The starting design is a 63-residue minibinder that lays its second helix against a dual OB domain-containing protein from Enterobacterales.

Target sequence: MGKKAFVCLSKSKKPGGYCIAGKLYSSSDGAIGEWVRPLNKSGSICDQDCVYEDHTYAKTIDIIEAEFLKHTPQNFQTENHLIDSTKYWKKIGEYPFNYKDVLKLCDHPTTLWSNNHHSKGGKLDQVTSKEAANYKESLYFIYVDKVIFYTSRWQAEPIKVRGEFTYNNATYNLRVTDIAWINYFEKQAPGVYHENGRFVTVSLALDLHTSDTGTYHYKILAEVM

Starting binder: MSEAALRFARAALEHLEEIAREVTDSKNPFERDELRDEFGMAEIKARARLEELIESGDADALR

Predicted starting complex, target first:
Amino acid sequence: MGKKAFVCLSKSKKPGGYCIAGKLYSSSDGAIGEWVRPLNKSGSICDQDCVYEDHTYAKTIDIIEAEFLKHTPQNFQTENHLIDSTKYWKKIGEYPFNYKDVLKLCDHPTTLWSNNHHSKGGKLDQVTSKEAANYKESLYFIYVDKVIFYTSRWQAEPIKVRGEFTYNNATYNLRVTDIAWINYFEKQAPGVYHENGRFVTVSLALDLHTSDTGTYHYKILAEVM
Amino acid sequence: MSEAALRFARAALEHLEEIAREVTDSKNPFERDELRDEFGMAEIKARARLEELIESGDADALR
Repeated sequence: MGKKAFVCLSKSKKPGGYCIAGKLYSSSDGAIGEWVRPLNKSGSICDQDCVYEDHTYAKTIDIIEAEFLKHTPQNFQTENHLIDSTKYWKKIGEYPFNYKDVLKLCDHPTTLWSNNHHSKGGKLDQVTSKEAANYKESLYFIYVDKVIFYTSRWQAEPIKVRGEFTYNNATYNLRVTDIAWINYFEKQAPGVYHENGRFVTVSLALDLHTSDTGTYHYKILAEVM
Repeated sequence: MSEAALRFARAALEHLEEIAREVTDSKNPFERDELRDEFGMAEIKARARLEELIESGDADALR
């Protein structure tokens, strides 16, 4: 493998660390390539993996250069790549953060892995493990006209955040794992919050969840930019 | 509070209590997490609908 640059489009919480993902970036002409999901040997990214030499941390919209060891696809997460954890990541720029330029980073899927399954608290937020085995991608970056955040707290537990949006005439209500939004809503009263015009990263999670009706993978709202 | 709003509030509380009992009875941590999401969404919806019913009752009282 070797050095590759990518535009960071997601930094979200997952068990064991972070999920970081982005699209390959050509330093020579600014061309945008395929998705990449950098991973350490534990299957996530920790602070030590995504720290720059100046002791700041990788964030969304950074153009990041990292050292990759090999392509490590796992089921429908075909974008997974093992990093060399002994090397610092390098910030080589920031992608222009405005509607016109960020729109160029968007994917155009017909659906977000739709197969008409949902959890009791969600909308179109699940796929069966059987159908998921046929998918060849686990990340989409899209623009949505509105995101409605629903926030709730069970007793003294941390805030739970769901995000609802419409894409191609289908309504999704997904668990939000975007760290910045979770931290923000931890400080707010539980309720309903409206955001207009947002770019979002959606992810299909590898973890399986079994219920009385089947075994499922969840769709996750990983970033709301 | 109007009669309609009181009837709705009682039904909503019964529904929320049922979900809460399911959370308590579940032995699966993932199922409990989903049930807590269901409770949160049901609570939000019930609160919004009750506010609508109270507002329409207040508007009728002003006539």

The binder's Asp33 and Asp37 face a basic patch formed by the target's Lys160, Arg162 and Arg175. Binder Val23, Arg36 and Phe39 gather around target Trp154, while Met41 and Ile44 rest on target Tyr150, and Glu34 and Glu38 meet the target loop carrying Ser119 and Lys120. Throughout, residues numbered above 100 belong to the target and the rest to the binder. All structures and binding effects here come from computation, not experiment.

## Candidate 1

Q: Binder Asp33 forms salt bridges with target Lys160 and Arg175, and Glu34 hydrogen-bonds to Tyr218. Is the predicted effect of Asp33→Arg plus Glu34→Asp on affinity positive, negative or null?

A: Strongly negative. No reliable binding arrangement emerges. Arginine facing a basic patch probably causes repulsion, though shortening residue 34 may contribute.

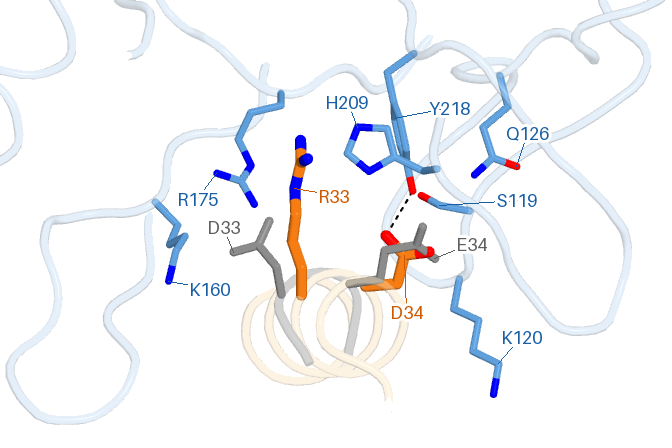
Asp33→Arg and Glu34→Asp, with old side chains in gray, new ones in orange, and target residues including Lys160, Arg175 and Tyr218 in blue. These views use one predicted model apiece and draw its polar contacts as dashes; the text counts only contacts that most of the models share.

## Candidate 2

Q: Binder Met41 lies against target Gly121, Tyr150 and Arg162. Would Met41→Glu hurt the binder's grip?

A: Yes, predicted binding weakens greatly, and the binder's placement becomes uncertain. Despite the nearby arginine, this site may be too enclosed for a carboxylate, which is costly to strip of water.

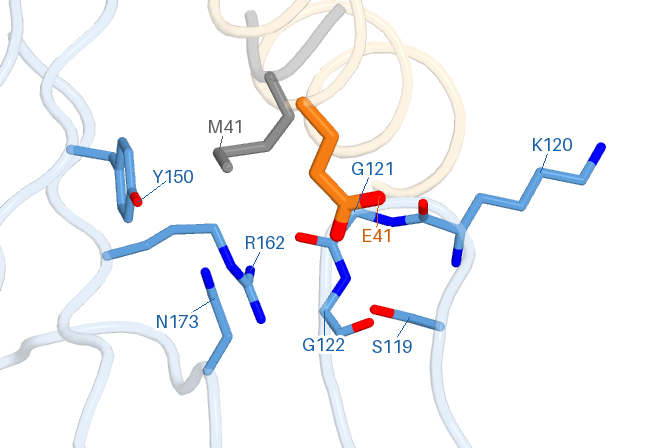
Met41→Glu, overlaid on the earlier pose, with target Gly121, Tyr150 and Arg162.

## Candidate 3

Q: Binder Val23 touches target Trp154, and Asp33 pairs with Lys160 and Arg175. Gain, loss or no change from Val23→Leu with Asp33→Gln?

A: A large predicted loss, with no convincing complex. Neutral glutamine cannot form salt bridges, a plausible cause, but the two mutations are not separated here.

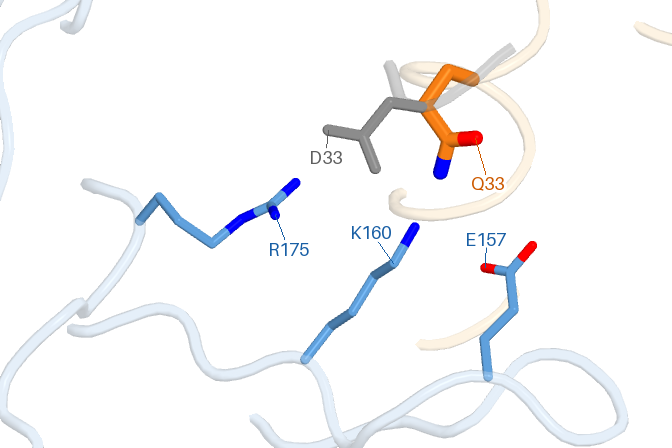
Asp33→Gln beside target Glu157, Lys160 and Arg175.

## Candidate 4

Q: Binder Ala20 grazes target Trp154, and Glu38 leans on Lys120. Would Ala20→Ile with Glu38→Asp make a stronger or weaker binder?

A: Weaker, the prediction suggests, and its position is unresolved. Isoleucine may crowd its surroundings, or the shorter aspartate may cover the lysine poorly.

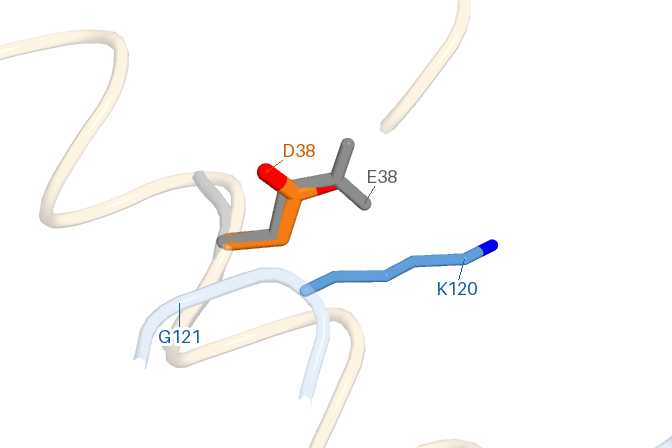
Glu38→Asp with target Lys120 and Gly121.

## Candidate 5

Q: Binder Glu38 contacts target Lys120, while Met41 sits among Gly121, Tyr150 and Arg162. Does Glu38→Tyr with Met41→Tyr favor or disfavor binding?

A: It heavily disfavors modelled binding, leaving no trustworthy contacts to inspect. Either rigid ring could be too bulky for its site.

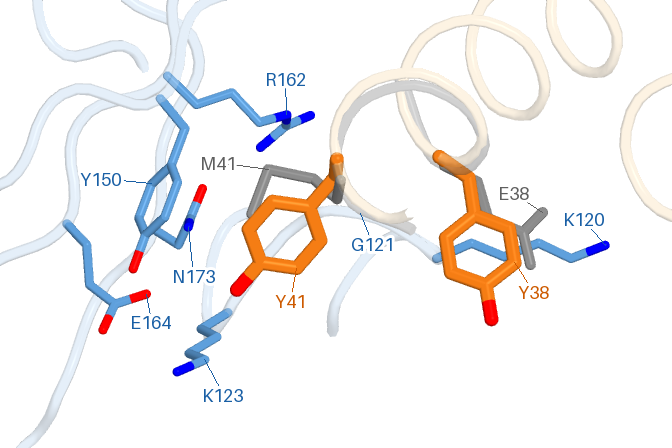
Glu38→Tyr and Met41→Tyr near target Lys120, Tyr150 and Arg162.

## Candidate 6

Q: Binder Phe39 rests against target Trp154. Would swapping the current lead, still the starting design, for Phe39→Tyr improve our hit?

A: No, a predicted setback. Tyrosine still meets Trp154, while binder Ala20 settles against that ring and Arg36 reaches target Lys160. These contacts do not explain the decline.

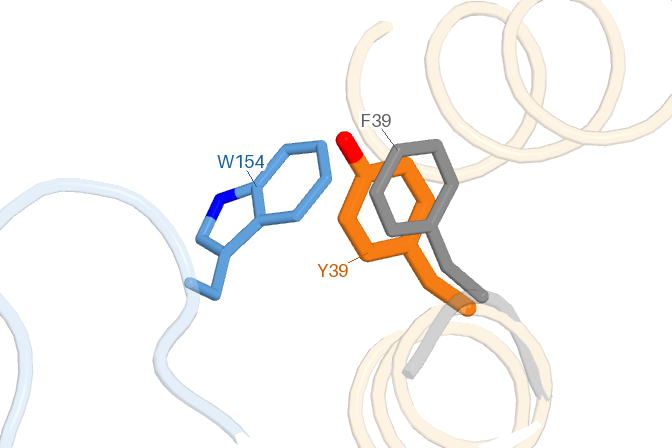
Phe39→Tyr beside target Trp154.

## Candidate 7

Q: Binder Glu38 lies along target Lys120 without forming a salt bridge. Is the effect of Glu38→Leu on affinity positive, negative or null?

A: Positive, as computed, and this becomes the current lead. Leucine keeps the contact, and binder Glu34 and Leu35 now also press against Lys120. Lysine carries a hydrocarbon stem beneath its charged tip, and leucine probably suits that stem better than an acid does.

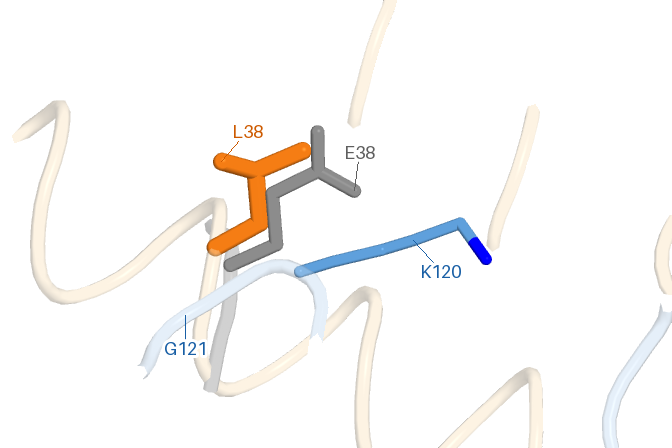
Glu38→Leu with target Lys120 and Gly121.

## Candidate 8

Q: Binder Arg47 only brushes target Pro190. Would Arg47→Tyr hurt the binder's grip?

A: Yes, binding is expected to weaken. Tyrosine finds no lasting partner on the target. With so little contact to lose, the interface offers no clear explanation.

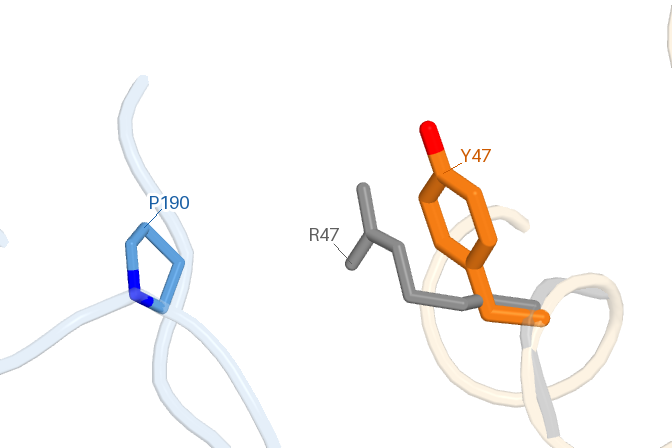
Arg47→Tyr and target Pro190.

## Candidate 9

Q: Binder Ala20 skims target Trp154, while Arg36 lies against that ring and forms a salt bridge with Glu157. Gain, loss or no change from Ala20→Met with Arg36→Phe?

A: A steep loss in predicted binding, with no dependable docking. Phenylalanine cannot replace the salt bridge, and methionine may crowd the tryptophan; either could be responsible.

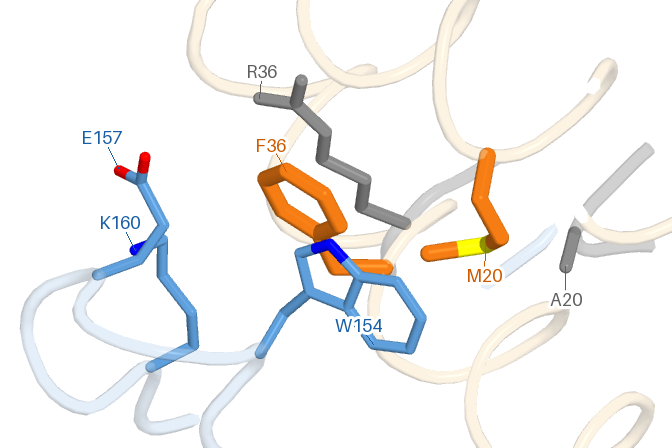
Ala20→Met and Arg36→Phe near target Trp154, Glu157 and Lys160.

## Candidate 10

Q: In the current lead, Glu34 touches target Ser119, pairs with Lys120, and hydrogen-bonds to Gln126, Tyr218 and the Lys120 backbone. Would Glu34→Pro be a stronger or weaker candidate?

A: Much weaker, by prediction, with no settled placement. Proline cannot reproduce those polar contacts and, lacking a backbone amide hydrogen, probably distorts the helix too.

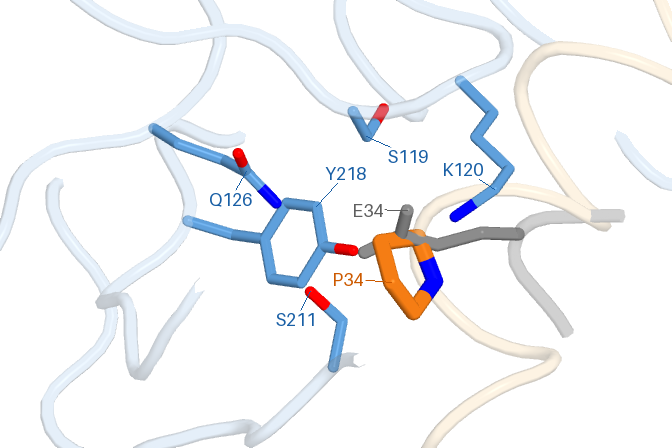
Glu34→Pro, superimposed on the earlier pose, with target Lys120, Gln126 and Tyr218.

## Candidate 11

Q: Binder Ile44 sits against target Tyr150. Does Ile44→Phe favor or disfavor binding?

A: It strongly disfavors computed binding, and the complex becomes uncertain. Aromatic rings can stack, but this spot probably lacks room for another.

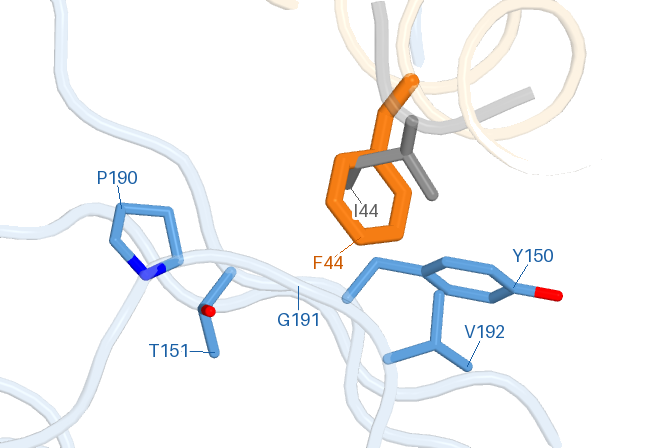
Ile44→Phe, overlaid on the earlier pose, with target Tyr150, Pro190, Gly191 and Val192.

## Candidate 12

Q: Binder Asp33 bridges target Lys160 and Arg175. Would swapping the current lead for Asp33→Ala improve our hit?

A: No, a major predicted setback, without a credible bound arrangement. This time position 33 changes alone. Since alanine suits helices well, the lost charge pairing is the likely cause.

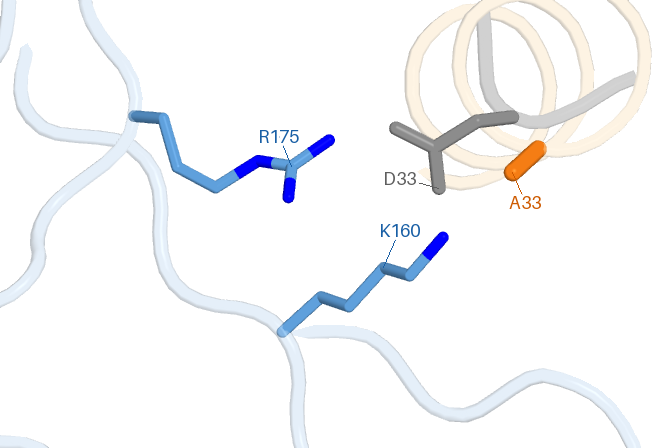
Asp33→Ala, superimposed on the earlier pose, with target Lys160 and Arg175.

## Candidate 13

Q: Binder Val23 contacts target Trp154, and Glu34 links Lys120, Gln126 and Tyr218. Is the effect of Val23→Thr plus Glu34→Asp positive, negative or null?

A: Negative for predicted affinity. Threonine still touches Trp154. Aspartate hydrogen-bonds to the backbone of target Lys120 and Gly121, but the salt bridge and the bonds to Gln126 and Tyr218 disappear. Shorter reach may be responsible, as may threonine's polarity.

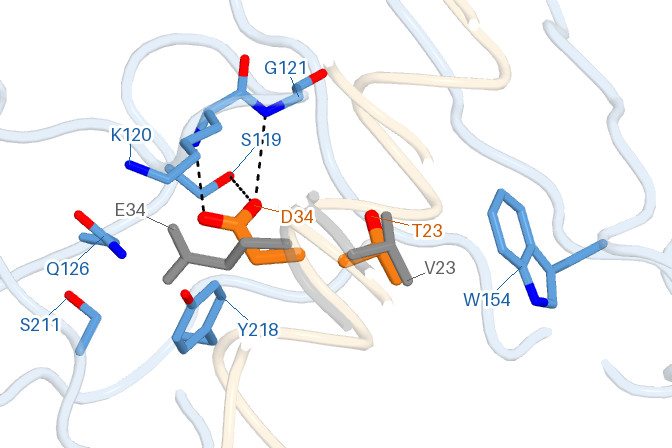
Val23→Thr and Glu34→Asp with target Lys120, Gln126, Trp154 and Tyr218.

## Candidate 14

Q: Binder Ile44 leans on target Tyr150. Would Ile44→Val hurt the binder's grip?

A: No, it improves the modelled grip and joins Leu38 in the current lead. Valine meets both Tyr150 and Gly191, and binder Lys45 now reaches Tyr150. A smaller side chain may let the helix settle closer, consistent with phenylalanine's poor showing.

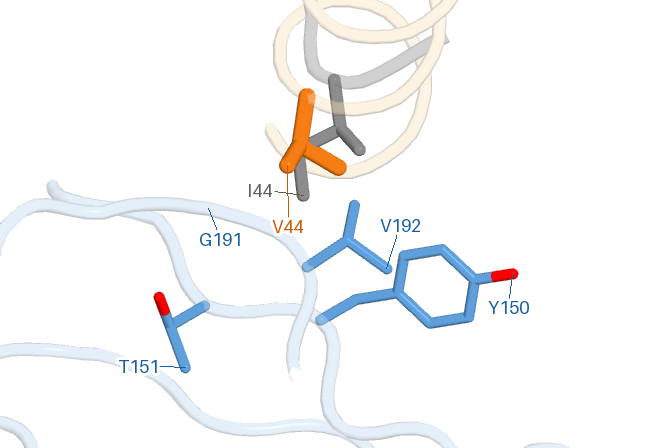
Ile44→Val beside target Tyr150, Gly191 and Val192.

## Candidate 15

Q: Binder Lys45 touches target Tyr150 and sits near the similarly charged Lys123. Gain, loss or no change from Lys45→Arg?

A: Essentially no predicted change, so lysine stays. Arginine gains a salt bridge with target Glu164 but leaves Tyr150 and remains near Lys123. The trade plausibly evens out.

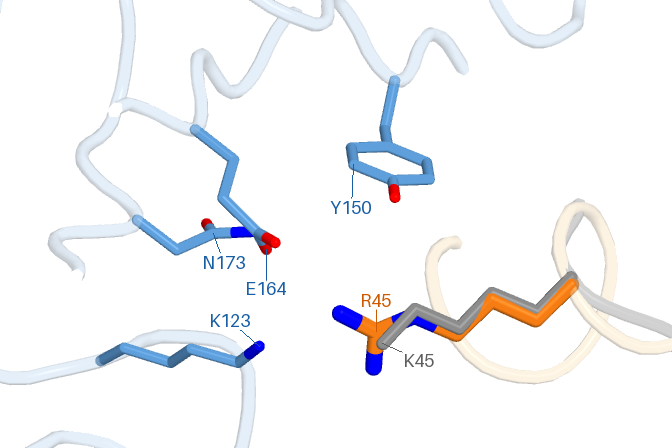
Lys45→Arg with target Lys123, Tyr150 and Glu164.

## Candidate 16

Q: Binder Val23 meets target Trp154, and Met41 contacts Gly121, Tyr150 and Arg162. Would Val23→Leu with Met41→Gln make a stronger or weaker binder?

A: Stronger, the prediction suggests, and both mutations enter the current lead. Leucine stays on Trp154. Glutamine retains Tyr150 and Arg162 while hydrogen-bonding to target Asn173 and the Gly121 backbone. Elsewhere, binder Glu22 gains a salt bridge with Lys120, Asp37 nestles against Arg162, and Val44 reaches Pro190. Unlike glutamate, glutamine is neutral and can donate hydrogen bonds, which may suit this site, though neither mutation can be credited alone.

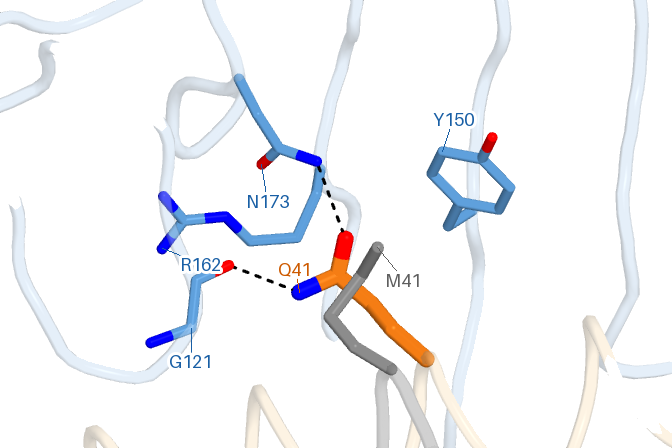
Met41→Gln among target Gly121, Tyr150, Arg162 and Asn173.

## Candidate 17

Q: Binder Arg36 engages target Trp154 and Glu157, and Leu38 covers Lys120. Does Arg36→Lys with Leu38→Gln favor or disfavor binding?

A: It sharply disfavors predicted binding. Lysine keeps both partners and adds Lys160, and glutamine still touches Lys120. However, binder Glu22 loses its salt bridge, Gln41 parts from Arg162, and Val44 from Tyr150. Either mutation may shift how the whole binder sits.

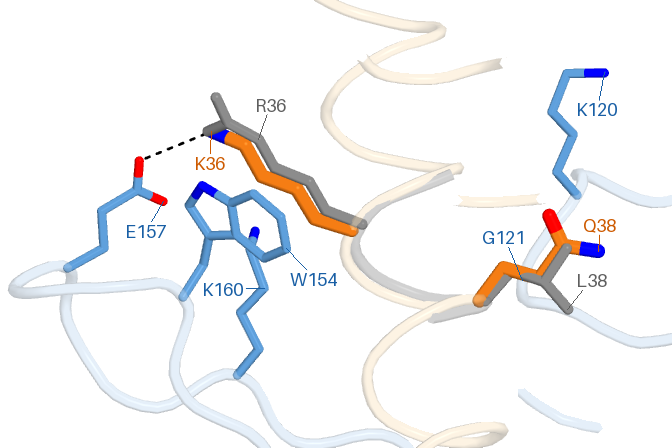
Arg36→Lys and Leu38→Gln near target Lys120, Trp154 and Glu157.

## Candidate 18

Q: Glu22, on the binder's first helix, forms a salt bridge with target Lys120. Would swapping the current lead for Glu22→Arg improve our hit?

A: No, a large computed setback. Arginine makes no persistent contact with the target. Reversing the charge removes an attraction and probably introduces repulsion near Lys120.

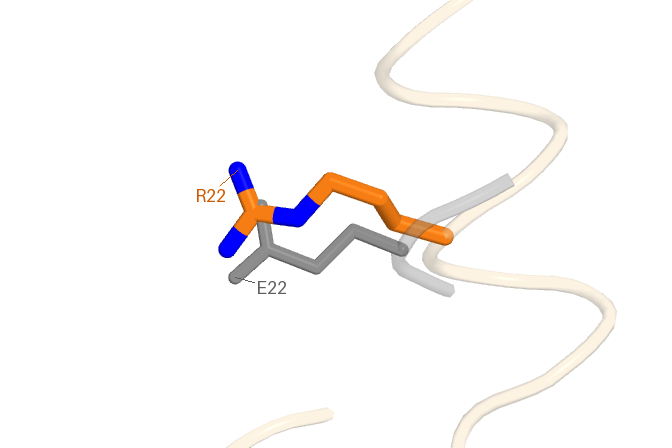
Glu22→Arg, with the old binder laid onto the new pose and no target residue close enough to draw.

## The final design

The best design is candidate 16, carrying Val23→Leu, Glu38→Leu, Met41→Gln and Ile44→Val. It is predicted to bind far better than the start, and its interface is modelled with confidence.

Final binder: MSEAALRFARAALEHLEEIARELTDSKNPFERDELRDLFGQAEVKARARLEELIESGDADALR

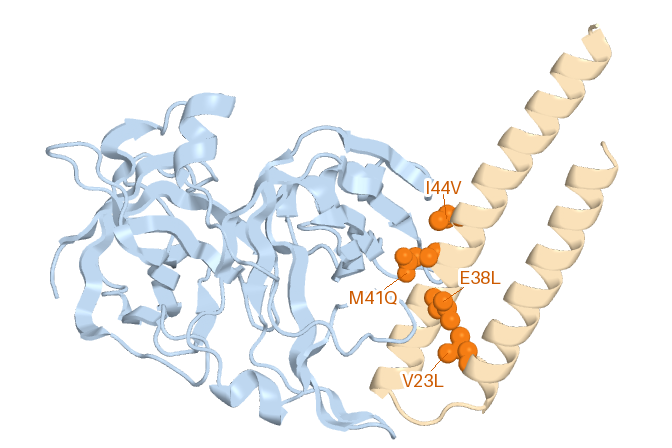
The final complex, with the target in pale blue, the binder in pale orange, and side chains that differ from the start as orange spheres.

## What this target wants

The predictions favor acids at binder positions 33 and 37, facing the target's basic patch, although only position 33 is tested. Around target Lys120, they favor both charge and nonpolar cover: glutamate at 22, glutamate's long reach at 34, and leucine at 38.

Near target Tyr150, the preferred side chains are a compact valine at 44 and something flexible and uncharged at 41. The best design has glutamine there, introduced together with Leu23, which joins Arg36 and Phe39 around target Trp154.

The predictions argue against removing the charge at 33, reversing it at 22, or placing proline at 34, glutamate at 41, phenylalanine at 44, or tyrosine at 39 or 47. Enlarging Ala20 and replacing Arg36 also look unpromising, though that evidence comes only from paired mutations.